Designing a small binder for the tyrosine recombinase XerC

How does a small protein grip a surface crowded with arginine and histidine, yet interrupted by patches of hydrocarbon? Charged groups need partners to compensate for the water they lose, while nonpolar patches need side chains of matching shape. That is the problem posed by this site on XerC from Mobiluncus.

Target sequence: MCPELLNPQPYLDYLVVERGASPHTVAAYTRDLRRYITFLIANGVNSLDEVTLPLLESFARALEAGFGDYAAVAPSSARRAIASVRSWHRYAYETGAVRANPTKGIAPAKVGAHLPTVLTVEEVQTLLEAASAPGDDNALRDRALLEFLYATGARISEAVNLAVDDINLDEEIPLVRLFGKGRKERLSMLGHLAKDALEAYLVRVRPRLAEKGRSQGRVFLNTLGRPLSRQSAWAIIQAAAQRAQITVPVGPHTLRHCFATHLLQGGADVRAVQELLGHASVTTTQIYTKVSNDMLREVYASAHPRARW

The starting binder has 67 residues, arranged as three helices and a short tail.

Starting sequence: MSELEKAKEYIRKKVEEKLAEGYDMDEVTEAMFKELEKVPSEEEAKLLYLGFISVKFEVEGLLDDWD

In silico complex, binder last:
């Protein structure tokens, strides 16, 4: 039973309704805040107004050591849990539910010196070739997935949720419909090489996979014919990076980061790249007219390394 | 230090301050994109955007948030 003054539901509802947070983000925050509330109750706290800085510091130590039925957490999970706690306390303070925000006394987390890696165009090409190197049916799927991620700047979650109905390969530079945070639709594009890789998979591999299981109309399928999971897609990227002998860290955002960086280096203006990545303002409505789409195609064709020969 | 590295350092400090105040990365991202709308120079906007997305992806990796 959660005391009424320790109920995070108004904050979680705010994240969903007003902020459009993804289901994965909300689930992560819910788990983190449940752990925090369990700790508070075990320490005799029934209201966020009762939380002190020493208690917060004790919670941080409890995350590292484990407490009650909760095992010790990894450093990244501890950082996420503390971030969730700060955000809830801030929300409660700003809405007037509590009189103070004691989390301001916790030392700020340092953004580390481990900056995300941007691969060169040549390293991306090596990565893509490594995905296809096994030469089997999975290699055709894996090559198509990596080509898609680099061509569109899509998030891994967007790629694995891509429906067959959201792509149209009938043009030289095909359009792809992506759905980002808050269910916002955006169009992205496939250059010639990504189009070819995707066609090879869709024609030569996907039909056999789709016969095995419930594809749900998804483009990328696992060996059982079901939608490819985010975890499997991430494993595919890591395996390709290992085969390519890429020595710098490759993260889940690396190809998306490379997309943005390489387009800008190729001369794309920042507003076009923001649109393609879904970074446009929530209050700004972009009109995807024939003229706007033609302008984006021209920028893409001139600037993207995989759109030019 | 390059102009890009100077931009990253400035942005990192600002992001750290906002995270310490309890803002999440979606809020920080929205604020940064609003500031980019005010930048009239395409070269400055490009520099700031590259710096910001670099820091943003680092933070999301640090928090194990890749959604």
């Amino acid at each position: 039973m959660c005391p009424e003054l320790l109920n995070p539901q108004p904050y979680l509802d705010y994240l969903v309704v007003e902020r459009g947070a993804s289901p994965h983000t909300v689930a992560a925050y819910t788990r983190d805040l449940r752990r925090y509330i369990t700790f508070l109750i075990a320490n005799g706290v029934n209201s966020l107004d009762e939380v002190t800085l020493p208690l917060l510091e004790s919670f941080a130590r409890a995350l590292e050591a484990g407490f009650g039925d909760y095992a010790a957490v990894a450093p990244s999970s501890a950082r996420r849990a503390i971030a969730s706690v700060r955000s809830w306390h801030r929300y409660a303070y700003e809405t007037g539910a509590v009189r103070a925000n004691p989390t301001k006394g916790i030392a700020p987390a340092k953004v580390g010196a481990h900056l995300p890696t941007v691969l060169t165009v040549e390293e991306v090409q090596t990565l893509l070739e490594a995905a296809s190197a096994p030469g089997d049916d999975n290699a055709l799927r894996d090559r198509a997935l990596l080509e898609f991620l680099y061509a569109t700047g899509a998030r891994i979650s967007e790629a694995v949720n891509l429906a067959v109905d959201d792509i149209n390969l009938d043009e030289e530079i095909p359009l792809v419909r992506l759905f980002g945070k808050g269910r916002k639709e955006r169009l992205s594009m496939l250059g010639h090489l990504a189009k070819d890789a995707l066609e090879a998979y869709l024609v030569r591999v996907r039909p056999r996979l789709a016969e095995k299981g419930r594809s749900q109309g998804r483009v990328f399928l696992n060996t059982l014919g079901r939608p490819l999971s985010r975890q499997s897609a991430w494993a595919i990227i890591q395996a390709a990076a290992q085969r390519a002998q890429i020595t710098v860290p490759v993260g889940p955002h690396t190809l998306r980061h490379c997309f943005a960086t390489h387009l800008l280096q190729g001369g794309a203006d920042v507003r076009a790249v923001q649109e393609l990545l879904g970074h446009a303002s929530v209050t700004t409505t972009q009109i995807y007219t024939k003229v706007s789409n033609d302008m984006l195609r021209e920028v893409y064709a001139s600037a993207h390394p995989r759109a030019r020969w | 230090m390059s102009e890009l590295e100077k931009a990253k350092e400035y942005i990192r400090k600002k992001v750290e301050e906002k995270l310490a105040e309890g803002y999440d990365m979606d809020e920080v991202t929205e604020a940064m994109f609003k500031e980019l709308e005010k930048v009239p120079s395409e070269e400055e906007a490009k520099l700031l955007y590259l710096g910001f997305i670099s820091v943003k992806f680092e933070v999301e990796g640090l928090l194990d948030d890749w959604d």

Every structure and binding outcome here comes from calculation, and none from experiment. Each trial alters the template, meaning the best design so far, and is judged against it. Substitutions always refer to the binder.

What happens in trial 1, with Y23L/L50F/E60D/L62E?

Result: Predicted binding is greatly reduced, and the binder cannot be placed reliably. In the template, loop residue Tyr23 rests against the target's Arg90. On helix 3, Leu50 meets target Thr261 and Leu264, Glu60 hydrogen-bonds to His253, and Leu62 lies against Arg79. A bulkier ring at 50 or a shorter acid at 60 might disturb this fit, but the cause cannot be isolated.

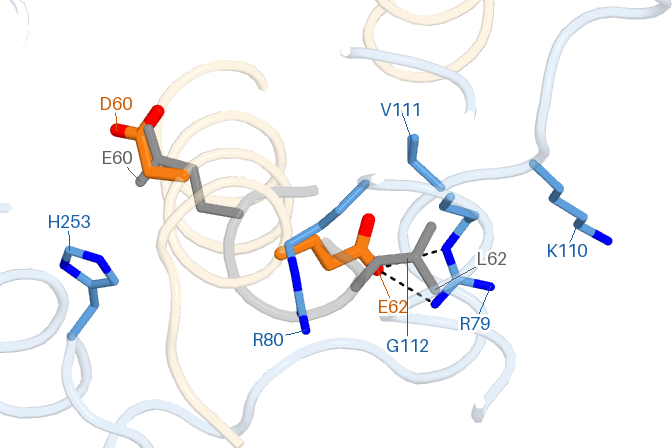
L62E and E60D near target Arg79, Arg80 and His253, with old side chains gray, new ones orange and target residues blue. Each close-up shows one of several predicted models, with close polar atoms joined by dashes; the description keeps to bonds found in a majority of the models.

Does E5R/R12L, on helix 1, make a difference in trial 2?

Result: Predicted binding is essentially unchanged. Position 5 has no lasting contact with either charge, and Leu12 touches the target's Val111 as Arg12 did. Binder Lys8 picks up target Leu115. Charge seems to matter little at these positions, and the template stays.

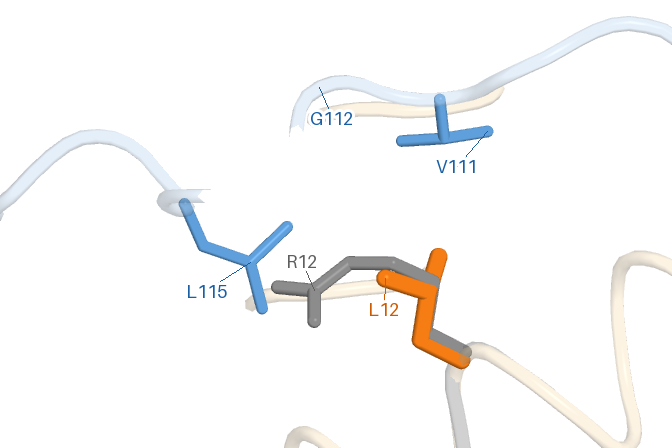
R12L beside target Val111, Gly112 and Leu115.

How does K46W, on helix 3, fare in trial 3?

Result: This single substitution sharply reduces predicted binding and leaves no trustworthy model of the complex. Lys46 lies against the target's Leu264. Tryptophan might seem a natural partner for leucine, but its rigid rings probably cannot fit where a slender, flexible chain does.

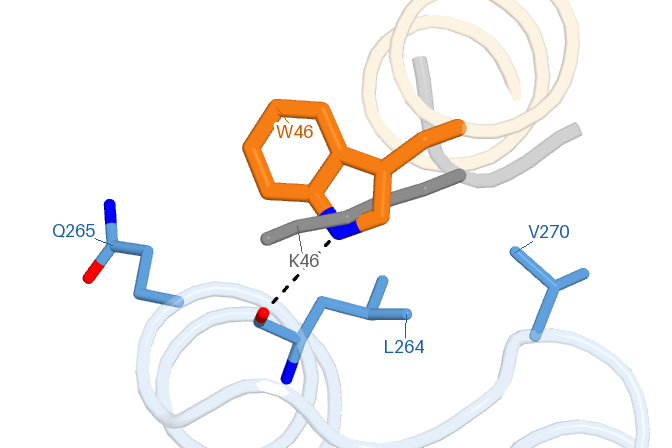
K46W near target Leu264, Gln265 and Val270.

What follows from D24F/Y49M/V59T/D67E in trial 4?

Result: Predicted binding is reduced by a wide margin. Phe24 finds nonpolar contacts but gives up the salt bridge from Asp24 to target Arg19. Met49 loses the tyrosine's hydrogen bond to target His279, while Thr59 still touches Val111. In the tail, Asp67 had hydrogen-bonded to target Ser22 and Ser157 and paired with Arg230; Glu67 keeps only a backbone bond to Ser157. The lost charge pairs are plausible causes, though neither is tested alone.

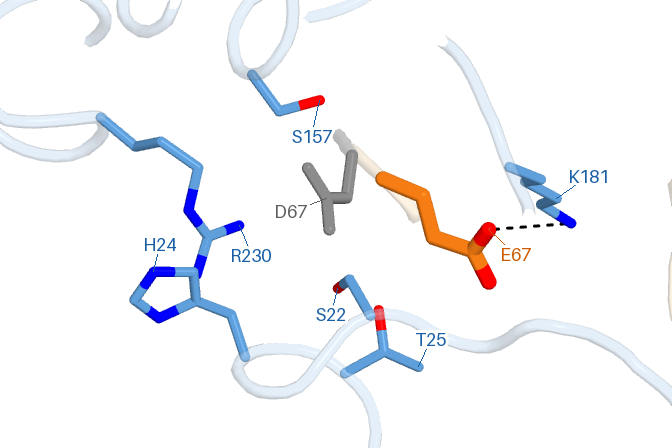
D67E among target Ser22, His24, Ser157 and Arg230.

What about Y23Q by itself, in trial 5?

Result: Predicted binding is plainly reduced. Gln23 still touches the target's Arg90, but neighboring binder Gly22 loses its backbone hydrogen bond to target Ser87, and some distant contacts slip. An aromatic face may suit the arginine better and steady this loop, which would also fit the outcome with leucine in trial 1.

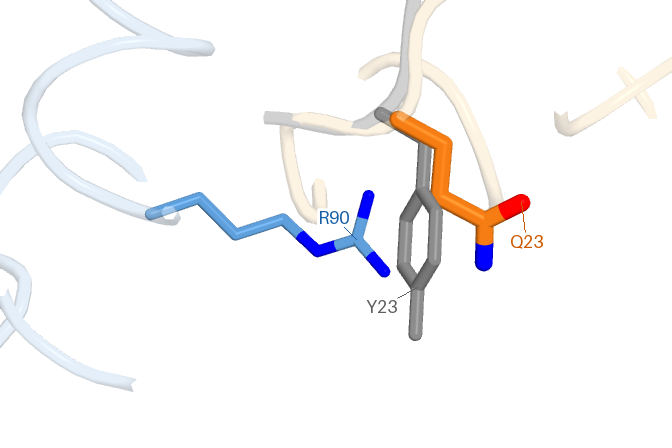
Y23Q next to target Arg90.

Where does S54F/D67H lead in trial 6?

Result: A large reduction in predicted binding follows. Ser54 only grazes the target's His257, whereas Phe54 on helix 3 reaches Pro116, Val118 and His257. His67, however, holds nothing steadily, forfeiting the aspartate's hydrogen bonds and salt bridge. The loosened tail may outweigh the added packing, or the phenylalanine may itself displace the helix.

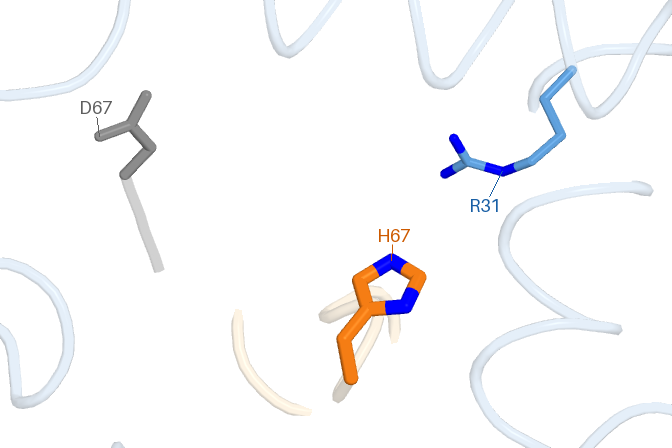
D67H with target Arg31, the old binder overlaid on the new pose.

Can I53L, an exchange of isomers on helix 3, matter in trial 7?

Result: Predicted binding is improved. Ile53 touches the target's His257, while Leu53 reaches Leu277. Leucine branches farther from the backbone and generally suits helices better, so the gain may reflect both a better nonpolar fit and a steadier helix. I53L enters the template.

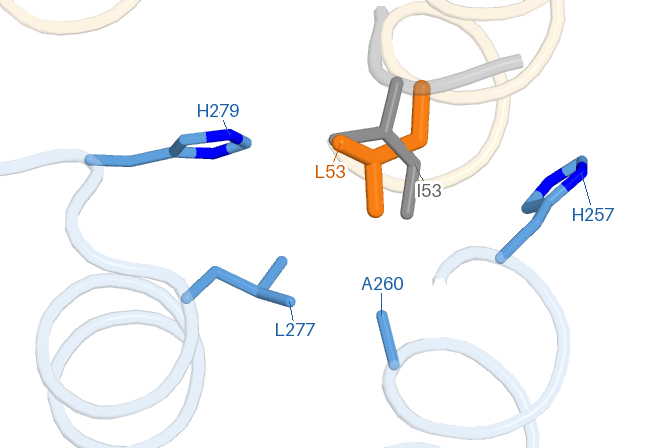
I53L among target His257, Ala260, Leu277 and His279.

What does E30N/K46R/L53H/D65Y do in trial 8?

Result: Predicted binding is heavily reduced. Asn30 gains a contact with the target's Ser281, Arg46 hydrogen-bonds to the backbone of Leu264 and Ala268, and Tyr65 reaches Tyr29 and Arg80. His53 trades target Leu277 for Ala260 and a hydrogen bond to His257. Burying a polar ring there may be costly, but the other substitutions cloud that inference. New contacts alone evidently guarantee little.

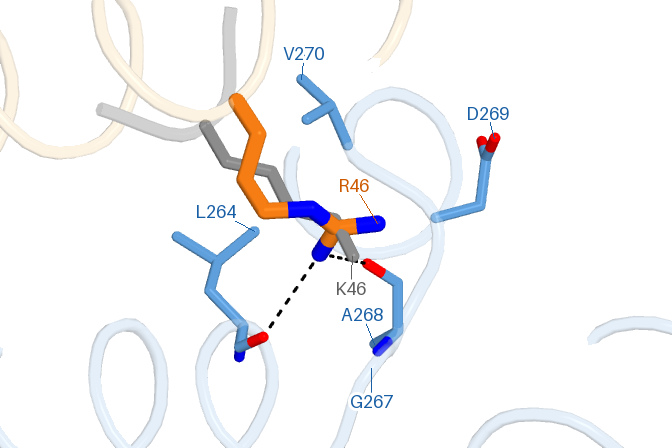
K46R beside target Leu264, Gly267, Ala268 and Val270.

How does the template respond to E16Q/A20V/E58I/D67N in trial 9?

Result: Here predicted binding is greatly reduced. Gln16 keeps its bond to the backbone of target Val111 but loses packing, Val20 reproduces the contacts of Ala20, and Ile58 shifts from Val111 toward Pro116. The starkest change is in the tail, where Asn67, similar to aspartate in shape but uncharged, loses target Arg230 and every other steady partner. That release is a likely contributor.

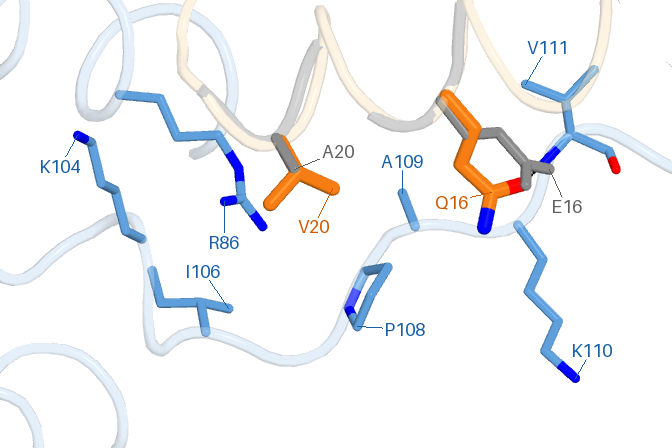
E16Q and A20V near target Arg86, Pro108, Lys110 and Val111.

What comes of L36Q/E37A/F57H/E60P in trial 10?

Result: Predicted binding is severely reduced, and the binder's position becomes uncertain. Leu36 and Glu37 on helix 2 only skim the target. Phe57, by contrast, nestles among the target's His253, Arg256 and His257, and Glu60 bonds to His253. Proline removes that bonding group and tends to break helices, so it is a suspect, as is the more polar ring at 57.

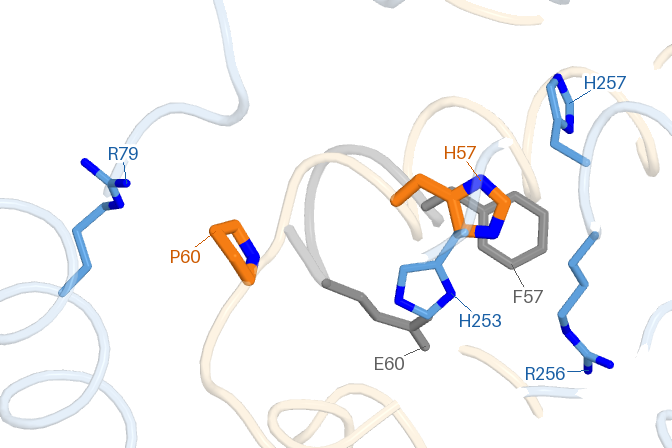
F57H and E60P near target His253, Arg256 and His257.

And Y49M/S54D/G61E/L62Q, all on helix 3, in trial 11?

Result: Together they improve predicted binding, and all are carried forward. Asp54 hydrogen-bonds to the target's His257, which serine hardly reached. Met49 retains the nonpolar patch of Leu264, Val270 and Val273. Glu61 brushes target Gly251, and Gln62 keeps the leucine's contacts with Arg79. The new hydrogen bond may help, as may replacing glycine within a helix. Y49M also appeared in trial 4, a reminder that a group's outcome is no verdict on each member.

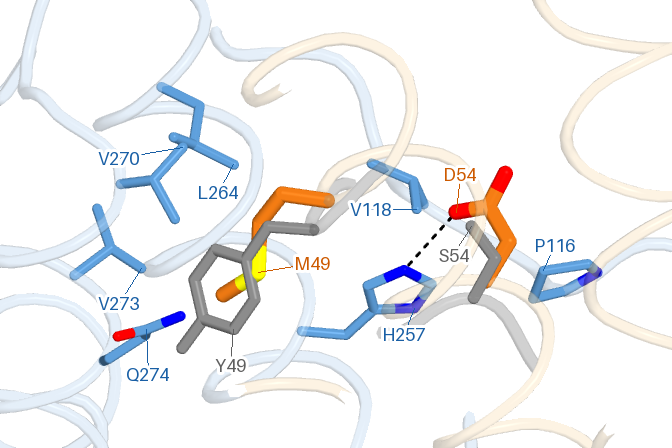
Y49M and S54D with target His257, Leu264, Val270 and Val273.

What is the effect of F33Y/M49V/V59L/W66T in trial 12?

Result: Predicted binding is reduced, and by a lot. Tyr33 adds a hydrogen bond to the target's His279, and Leu59 stays on Val111. The shorter Val49 no longer reaches target Val273, and Thr66 abandons the surface that Trp66 covers on Arg230, Trp234 and Pro252. Losing that broad aromatic contact is the likeliest explanation.

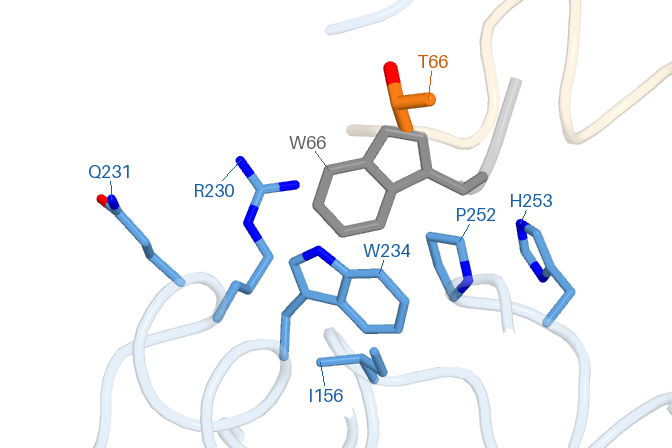
W66T near target Arg230, Trp234 and Pro252.

Does E16S, on helix 1, alter anything in trial 13?

Result: Predicted binding is about the same. Glu16 touches the target's Lys110 and bonds to the backbone of Val111; Ser16 bonds to the backbone of Ala109 instead. One backbone partner apparently serves as well as another, and the template keeps glutamate.

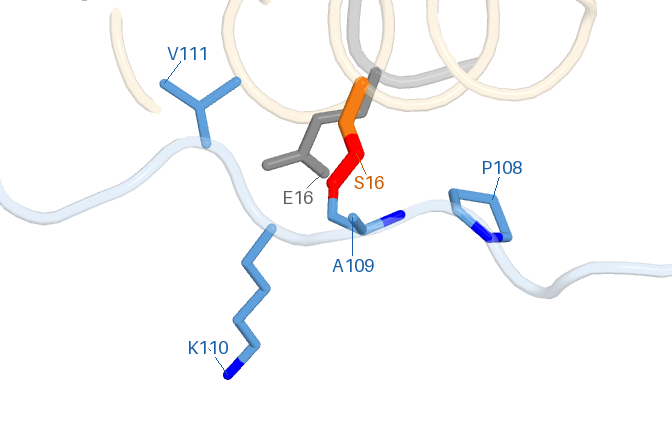
E16S beside target Ala109, Lys110 and Val111.

What does T29S/D67W bring in trial 14?

Result: It leaves predicted binding effectively unchanged and is not adopted. Ser29 on helix 2 touches the target's His279 as threonine does. Trp67 loses the salt bridge but takes over target Arg230, Trp234 and Pro252 from Trp66, which moves to Arg155 and Ser157. Aspartate is therefore replaceable here, perhaps because tryptophan supplies another way to hold the tail down.

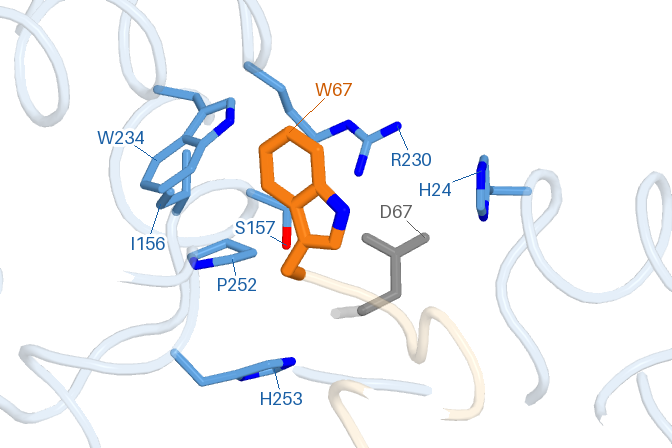
D67W among target Ile156, Ser157, Arg230, Trp234 and Pro252.

How does E37N/A45E turn out in trial 15?

Result: Predicted binding is improved, and both substitutions are kept. Asn37 on helix 2 exchanges a hydrogen bond to the target's Ser281 for bonds to Gln274 and, through its backbone, Arg271. Ala45 on helix 3 scarcely reaches Val270, whereas Glu45 lies against it and forms a salt bridge with Arg271. The pair appears to secure this target helix from two sides, although their separate contributions are unknown.

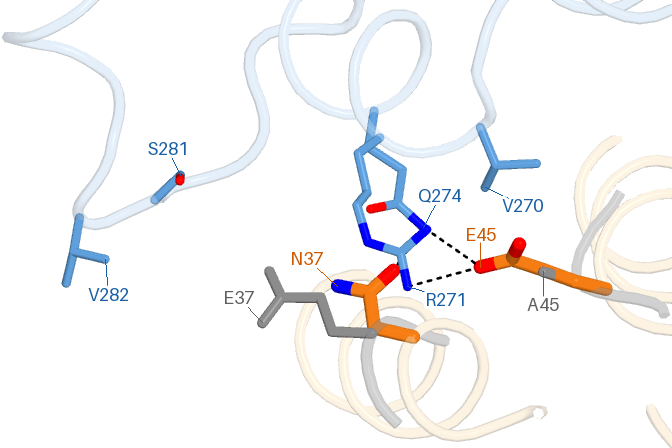
E37N and A45E near target Val270, Arg271, Gln274 and Ser281.

The best design overall carries E37N/A45E/Y49M/I53L/S54D/G61E/L62Q. Its predicted binding is greatly improved over the start, and its interface is modelled with confidence.

Final sequence: MSELEKAKEYIRKKVEEKLAEGYDMDEVTEAMFKELNKVPSEEEEKLLMLGFLDVKFEVEEQLDDWD

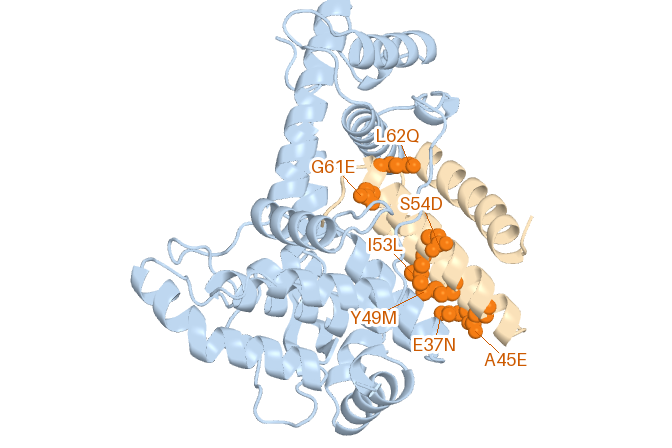
The final complex, with the target pale blue, the binder pale orange and side chains that differ from the start as orange spheres.

So what does this target want? The predictions favor a nonpolar face on binder helix 3: Met49 and Leu50 around target Leu264, Leu53 near Ala260 or Leu277, and Phe57 against His253, Arg256 and His257. Around that face they favor matched polar groups, with binder Asp24 and Glu27 at Arg19, Asp26 at Lys181, Glu45 at Arg271, Asn37 at Gln274 and Asp54 at His257. They also favor Tyr23 against target Arg90, and a tail secured by tryptophan on Trp234 and Pro252, with aspartate or a second tryptophan at 67.

The clearest substitutions to avoid are tryptophan at 46 and glutamine at 23. With less certainty, because these come only in combination, the predictions discourage proline in helix 3, histidine at 53 or 57, a small residue at 66, and any substitution at 67 that loosens the tail without supplying another grip.